Q: The target is dTDP-4-dehydrorhamnose 3,5-epimerase from Pseudomonadota, with this sequence: MKLRSAHASGWALFSAAVHRDERGWLMEALRIDALRAHAGPVQIVQQNLSHSRRGVLRGLHYQLGAPQGKVVQVLAGRVHDVIVDLRRGSPDLGTSFALELCAADAQMLWVPPGFAHGFLALEDSLLLYGLTQAWDARLDRAIRWDSPGLAIEWPLAGAEPILSERDRRAPTFGEAELFEHGAFDDGPHSTG

The starting minibinder is: VERIEPKDADGDPVEAELKPSPKDPDMREIRIRDPKKKIKIIVRTRKDLSKEEIKAIVKKVLIN

Predicted starting complex, target first:
């Protein structure tokens, strides 16, 4: 698992070596030591698997109180993946990063705590998410995918995205609860 | 629109383009392509950055 791209805000893109022969292929889908070399002493405590039809847009999602780091992998298909820094006091607050992730490239995206995450399925796609904090419905938050303050361009080619009711009704970036100053200073989540 | 031709951490050429976002002229858009590593990244930010600061961001995004 090789580091390919990163940003000072903390996200990182890795790729795996794929070993191929006449029987098929094998890859190391996650090496926790390689992740920890970048992200510090994180643990994956939950995994979610989702299937999304082409044109489904999910996000932008994050969790307050017990913030989640995420390891995002595309097991099948292709997505336009977007992450947004939501930390008050970050020099990158409101900055978004869009990456195209596909199963064929054997890529893994580390999304640090303090970011919102979402994606548009460009094909029918299977996504695996490793989470460093368990999901909690009371702490789960969303920001609207088309928030004017973020100016994210989704490659919809004139089509309407397929959204859950929750994602359609999410507050805009300007209205949403964000990670406040000092949310990570005193060992955030030590009470988790 | 400004084009920058940085190199990734291995010394391979990278394509970068800087322009205002189509949706919001106060939002800067930095489109970065590393064809050899099959990386495409779009950064959207309101930070008021100098040309040298933008070059530094492009270089730091493409490590290893």
């Amino acid at each position: 698992m090789k580091l390919r791209s990163a940003h000072a805000s903390g996200w990182a893109l890795f790729s795996a070596a794929v070993h191929r022969d006449e029987r098929g292929w094998l890859m190391e889908a996650l090496r926790i030591d390689a992740l920890r070399a970048h992200a510090g002493p994180v643990q994956i405590v939950q995994q979610n698997l989702s299937h999304s039809r082409r044109g489904v847009l999910r996000g932008l999602h994050y969790q307050l109180g017990a913030p989640q780091g995420k390891v995002v992998q595309v097991l099948a298909g292709r997505v336009h993946d977007v992450i947004v820094d939501l930390r008050r006091g970050s020099p990158d607050l409101g900055t978004s990063f869009a990456l195209e992730l596909c199963a064929a490239d054997a890529q893994m995206l580390w999304v640090p705590p303090g970011f919102a995450h979402g994606f548009l399925a460009l094909e029918d796609s299977l996504l695996l998410y490793g989470l460093t904090q368990a999901w909690d419905a009371r702490l789960d938050r969303a920001i609207r995918w088309d928030s004017p303050g973020l100016a994210i361009e989704w490659p919809l080619a004139g089509a309407e995205p397929i959204l859950s009711e929750r994602d359609r009704r999410a507050p805009t970036f300007g209205e949403a609860e964000l990670f406040e100053h000092g949310a990570f200073d005193d060992g955030p989540h030590s009470t988790g | 629109v400004e084009r920058i031709e940085p190199k990734d951490a291995d010394g391979d050429p990278v394509e970068a383009e800087l322009k205002p976002s189509p949706k919001d002229p106060d939002m800067r858009e930095i489109r970065i392509r590393d064809p050899k590593k099959k990386i495409k990244i779009i950064v959207r930010t309101r930070k008021d950055l100098s040309k040298e600061e933008i070059k530094a961001i492009v270089k730091k995004v493409l490590i290893n």

A: Every structure and binding outcome here is predicted by a model, and none is measured in an experiment.

Q: How does V to L at binder position 61 alter recognition of the target?

A: Predicted recognition improves, and this design becomes the reference. Position 61, in the binder's helix, keeps its backbone hydrogen bond to target S5, while leucine adds packing against target H7 and W11. Its longer side chain probably reaches rings that valine cannot. The binder's tail also gains hydrogen bonds to target R4.

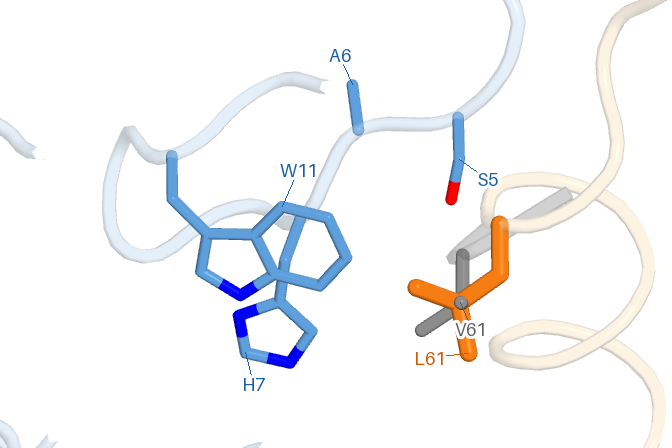
V to L at position 61 near target S5, H7 and W11, with the old side chain gray, the new one orange and target residues blue. These views use one predicted model apiece and draw its polar contacts as dashes; the discussion ignores those that don't recur across predictions.

Q: Is T to A at position 45, with L to I at 61, harmful or helpful?

A: Very harmful, the model suggests, so the reference stays. On the binder's fourth strand, alanine gives up threonine's hydrogen bond and most of its packing with target T95. Isoleucine, which branches closer to the backbone than leucine, still meets target H7 but loses S5 and W11. Either substitution could be responsible.

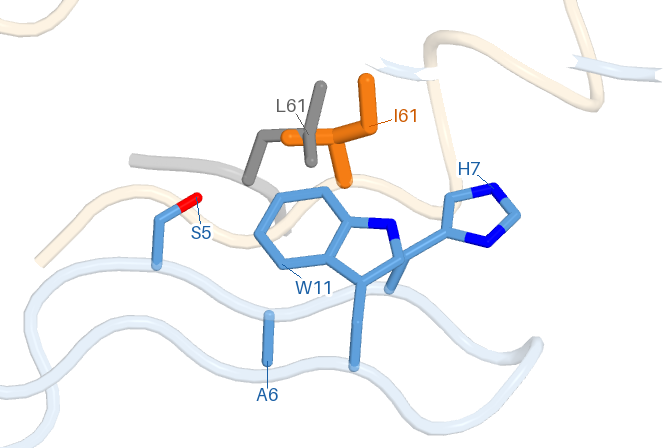
L to I at position 61, with target S5, A6, H7 and W11.

Q: Does R to T at position 31, with R to Y at 44, disrupt association with the target?

A: No, predicted association is promoted, and both substitutions carry forward. These strand arginines each formed a salt bridge with target E153, and T31 has no lasting contact. Y44 keeps the backbone pairing with target S96, lies against S96, I152 and E153, and hydrogen-bonds to the E153 backbone. A broad ring may suit this surface better than a flexible charge, though the two effects cannot be separated.

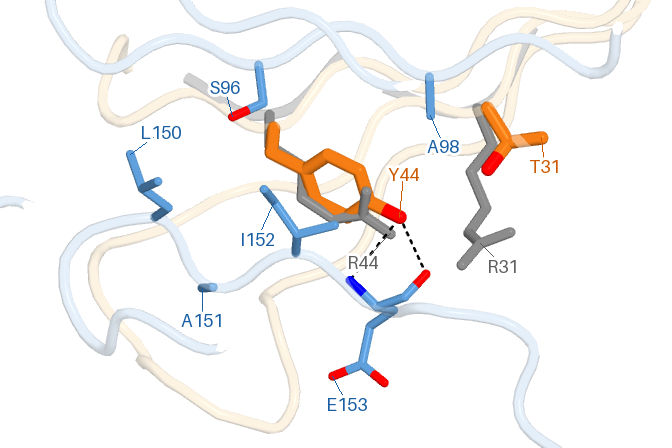
R to Y at position 44 and R to T at 31, with target S96, A98 and L150 through E153.

Q: What do I to L at position 42 and N to E at 64 do to recognition?

A: Predicted recognition worsens sharply, and neither is kept. L42, on the fourth strand, retains the backbone bond to target A98 and adds packing there. At the binder's C-terminus, a salt bridge to target K2 replaces a hydrogen bond and packing. But binder Y44 and R46 lose their hydrogen bonds to the backbones of target E153 and G149, which may outweigh the local gains.

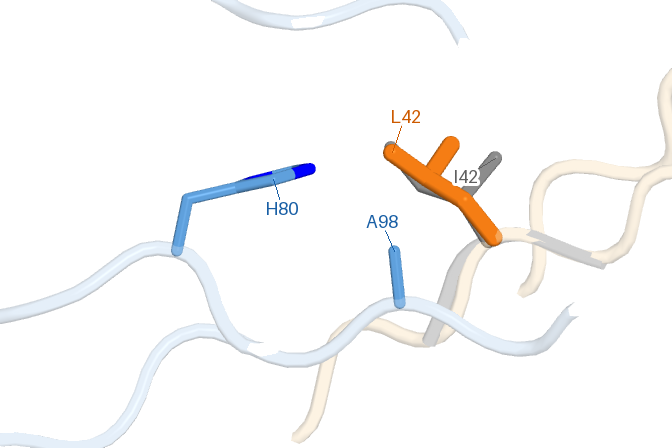
I to L at position 42, with target H80 and A98.

Q: Is K to F at position 23, with I to F at 41, harmful or helpful?

A: Severely harmful, by the prediction, and the reference stands. Binder K23, in a loop, packed against target A151 and E153, with a hydrogen bond to the I152 backbone and a salt bridge to E153. Strand residue I41 rested on target L99. Phenylalanine cannot supply lysine's polar contacts and might crowd position 41, but the model finds no reliable placement for this binder, so the cause is uncertain.

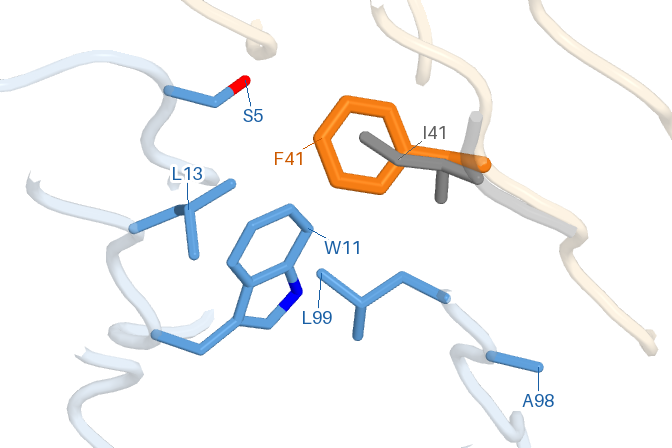
I to F at position 41, with target S5, W11, L13, A98 and L99.

Q: Does V to I at position 43, with I to G at 63, disrupt association?

A: No, the model has association improving, making this the new reference. I43 packs on target F97 as valine did, keeping a branched shape suited to a strand while adding bulk. G63 gives up the tail's contacts with target L3 and R4, and binder I41 now reaches target W11. The hydrophobic strand may fit more snugly, but neither substitution can be credited alone.

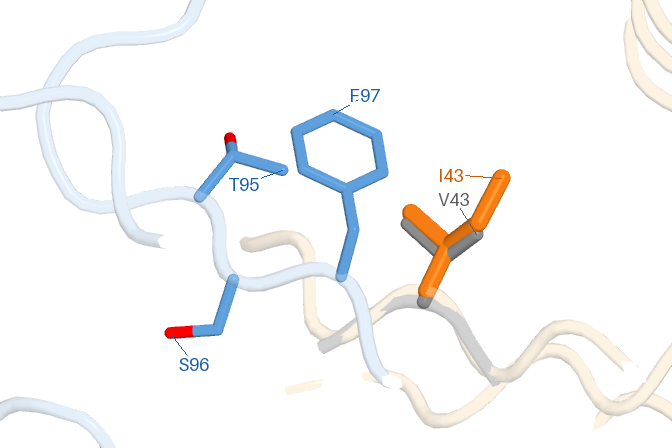
V to I at position 43, with target T95, S96 and F97.

Q: How do D to P at position 24 and L to Y at 61 alter recognition?

A: Predicted recognition is much poorer, so both are dropped. Loop position 24 only grazes target P148 and A151 with either residue. Y61 lies along target A6, H7 and A8 but loses W11 and the backbone bond to A6. Binder K23 also lets go of target A151 through E153. Proline may reshape that loop, or tyrosine may be too large for leucine's place.

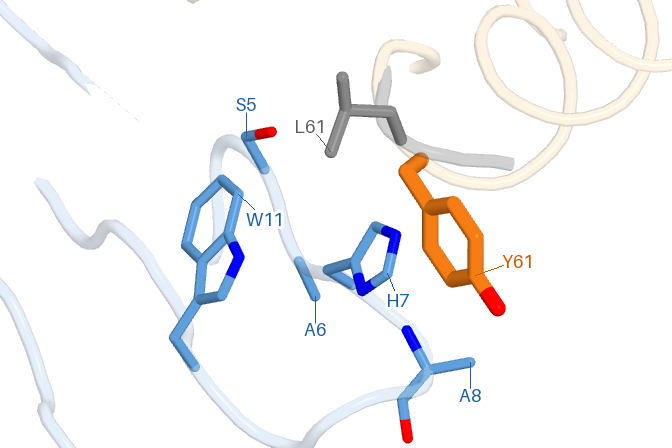
L to Y at position 61, with target S5 through A8 and W11.

Q: Is S to D at position 21, with K to E at 60, harmful or helpful?

A: Harmful in the model, and the reference is unchanged. Loop residue S21 only brushed target A151 and E153, whereas aspartate puts a negative charge near E153. Helix position 60 stays peripheral, close to target A6. Binder K23 again loses its hold, possibly because repulsion shifts its loop.

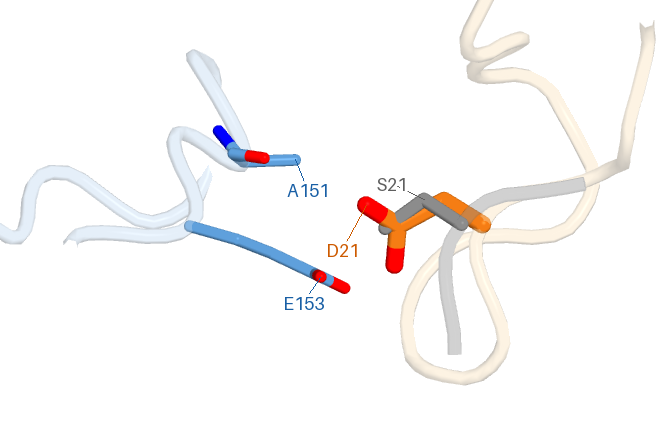
S to D at position 21, with target A151 and E153.

Q: Does S to D at position 21 disrupt association by itself?

A: Yes, predicted association is weakened, and the substitution is discarded. D21 now just grazes target A151, and the same contacts of binder K23 disappear. Aspartate is therefore enough to unsettle this loop, perhaps as it avoids the acidic target E153.

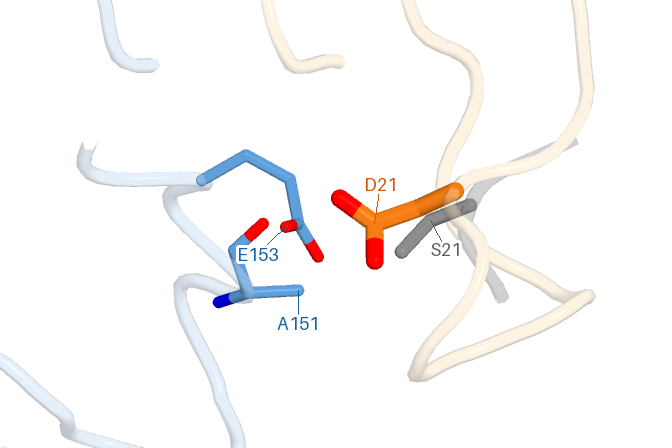
S to D at position 21 alone, with target A151 and E153.

Q: What do Y to S at position 44 and K to Q at 47 do to recognition?

A: It is predicted to worsen, so the reference holds. Serine keeps the backbone pairing with target S96 but loses tyrosine's packing and its hydrogen bond to E153. In the following loop, Q47 trades a salt bridge with target D92 for hydrogen bonds to D92 and the P91 backbone. Losing the ring is a plausible cost, though the lost charge may also matter.

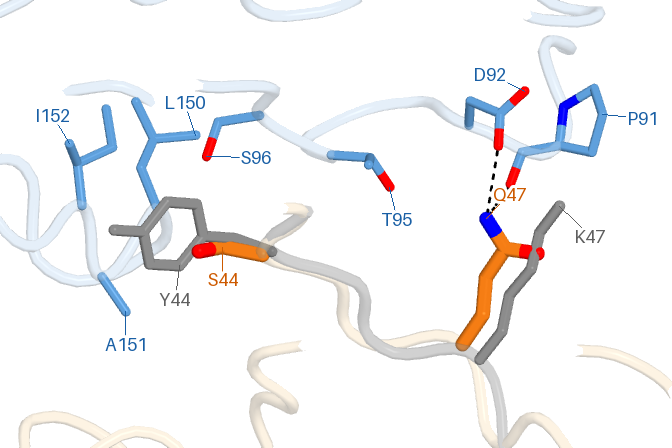
Y to S at position 44 and K to Q at 47, with target P91, D92, T95, S96 and L150 through I152.

Q: Is E to R at position 29 harmful or helpful?

A: Neither, apparently: predicted binding is about the same, and it is not adopted. On the binder's third strand, glutamate hardly met target E153, while arginine packs against it and forms a salt bridge. Binder K23 loses its own packing there, so one contact may simply replace another.

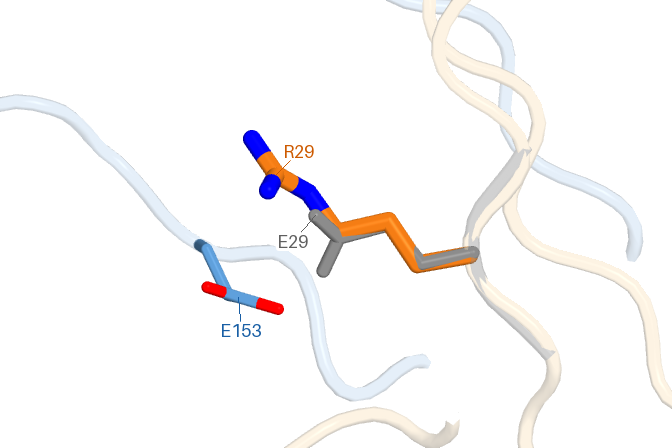
E to R at position 29, with target E153.

Q: Does N to Y at position 64 disrupt association?

A: No, predicted association is essentially unaffected, and the reference remains. The terminal asparagine lay against target L3, whereas tyrosine finds no steady partner. That contact seems to contribute little.

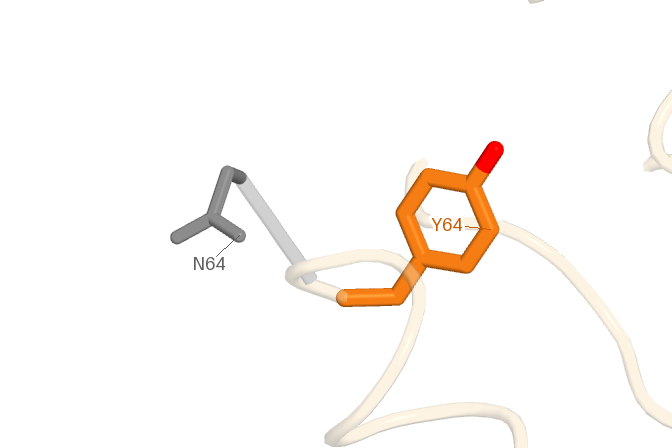
N to Y at position 64, with the old binder laid onto the new pose and no target residue near enough to draw.

Q: How do I to L at position 42 and R to K at 46 alter recognition?

A: Predicted recognition declines, and neither carries forward. L42 again adds packing on target A98. In the loop, lysine keeps the charge but loses arginine's hydrogen bond to the target G149 backbone, perhaps for lack of reach. Both designs with L42 lose that bond, so leucine may share the blame.

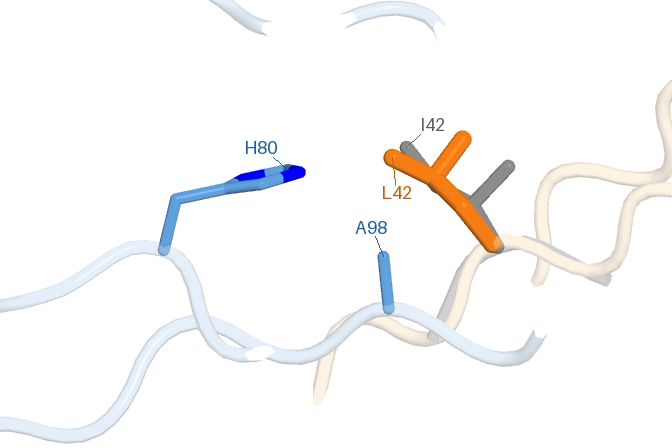
I to L at position 42, with target H80 and A98.

Q: Is K to E at position 60, on its own, harmful or helpful?

A: Neither, as far as the model shows, so the reference stays. Lysine skims target A6, and glutamate skims A6 and A8, so reversing the charge seems to matter little. This points to D21 as the cause of the earlier pair's decline.

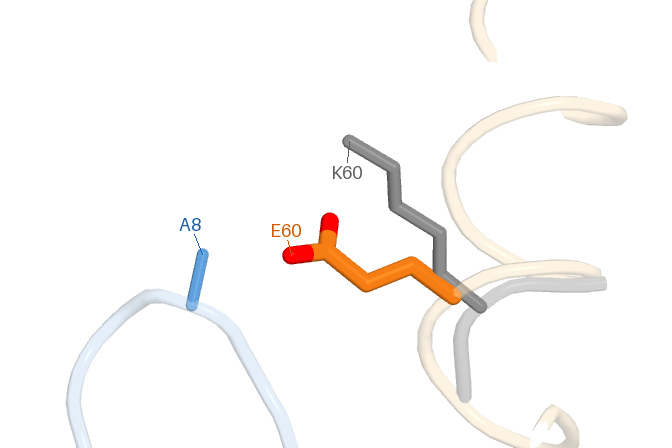
K to E at position 60, with target A8.

Q: Does K to R at position 23, with K to I at 60, disrupt association?

A: Yes, predicted association is badly disrupted, and both are rejected. R23 packs on target A151 and E153 and forms a salt bridge with E153, but lacks lysine's hydrogen bond to the I152 backbone. I60 remains at the fringe near target A6. Since position 60 tolerates glutamate, arginine is the likelier cause, although it is not tested alone.

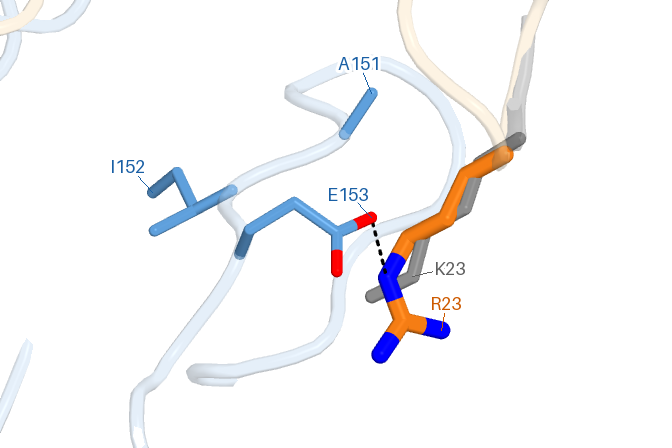
K to R at position 23, with target A151, I152 and E153.

Q: Which design is best overall?

A: The reference from step six, predicted to bind far better than the start, with a confidently modelled interface. It carries R to T at 31, V to I at 43, R to Y at 44, V to L at 61 and I to G at 63.

Its sequence is: VERIEPKDADGDPVEAELKPSPKDPDMREITIRDPKKKIKIIIYTRKDLSKEEIKAIVKKLLGN

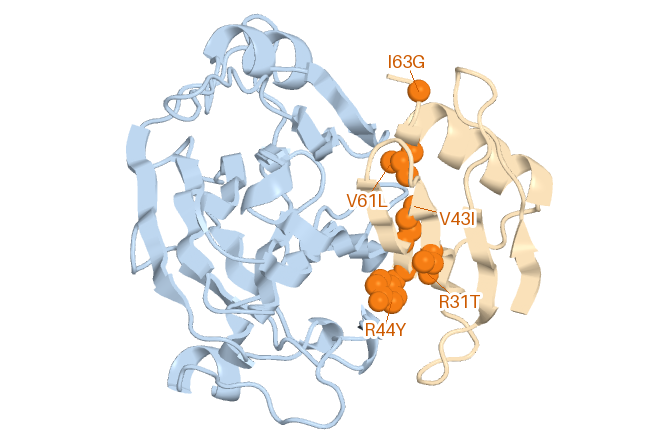
The final complex, with the target pale blue, the binder pale orange and side chains that differ from the start as orange spheres.

Q: What does this target want from a binder?

A: The predictions favor a binder strand paired with target S96 and A98 through the backbone at positions 44 and 42. Isoleucines at 39, 41 and 43 cover target L13, W11, L99 and F97, and tyrosine at 44 spans S96, I152 and E153. Leucine at helix position 61 reaches target H7 and W11, the only gain traced to a single substitution.

Along the target's loops, they favor lysine at binder position 23 and arginine at 46, hydrogen-bonding to the I152 and G149 backbones, with M27 against target L150 and A151, and K47 paired with target D92. Positions 29, 60 and 64 appear more tolerant.

They disfavor aspartate at 21 and, less certainly because these come in pairs, leucine at 42, serine at 44, isoleucine or tyrosine at 61, and replacing K23 or R46. An added salt bridge to target E153 brings no predicted gain, so close packing and bonds to the target's backbone look like the better priorities.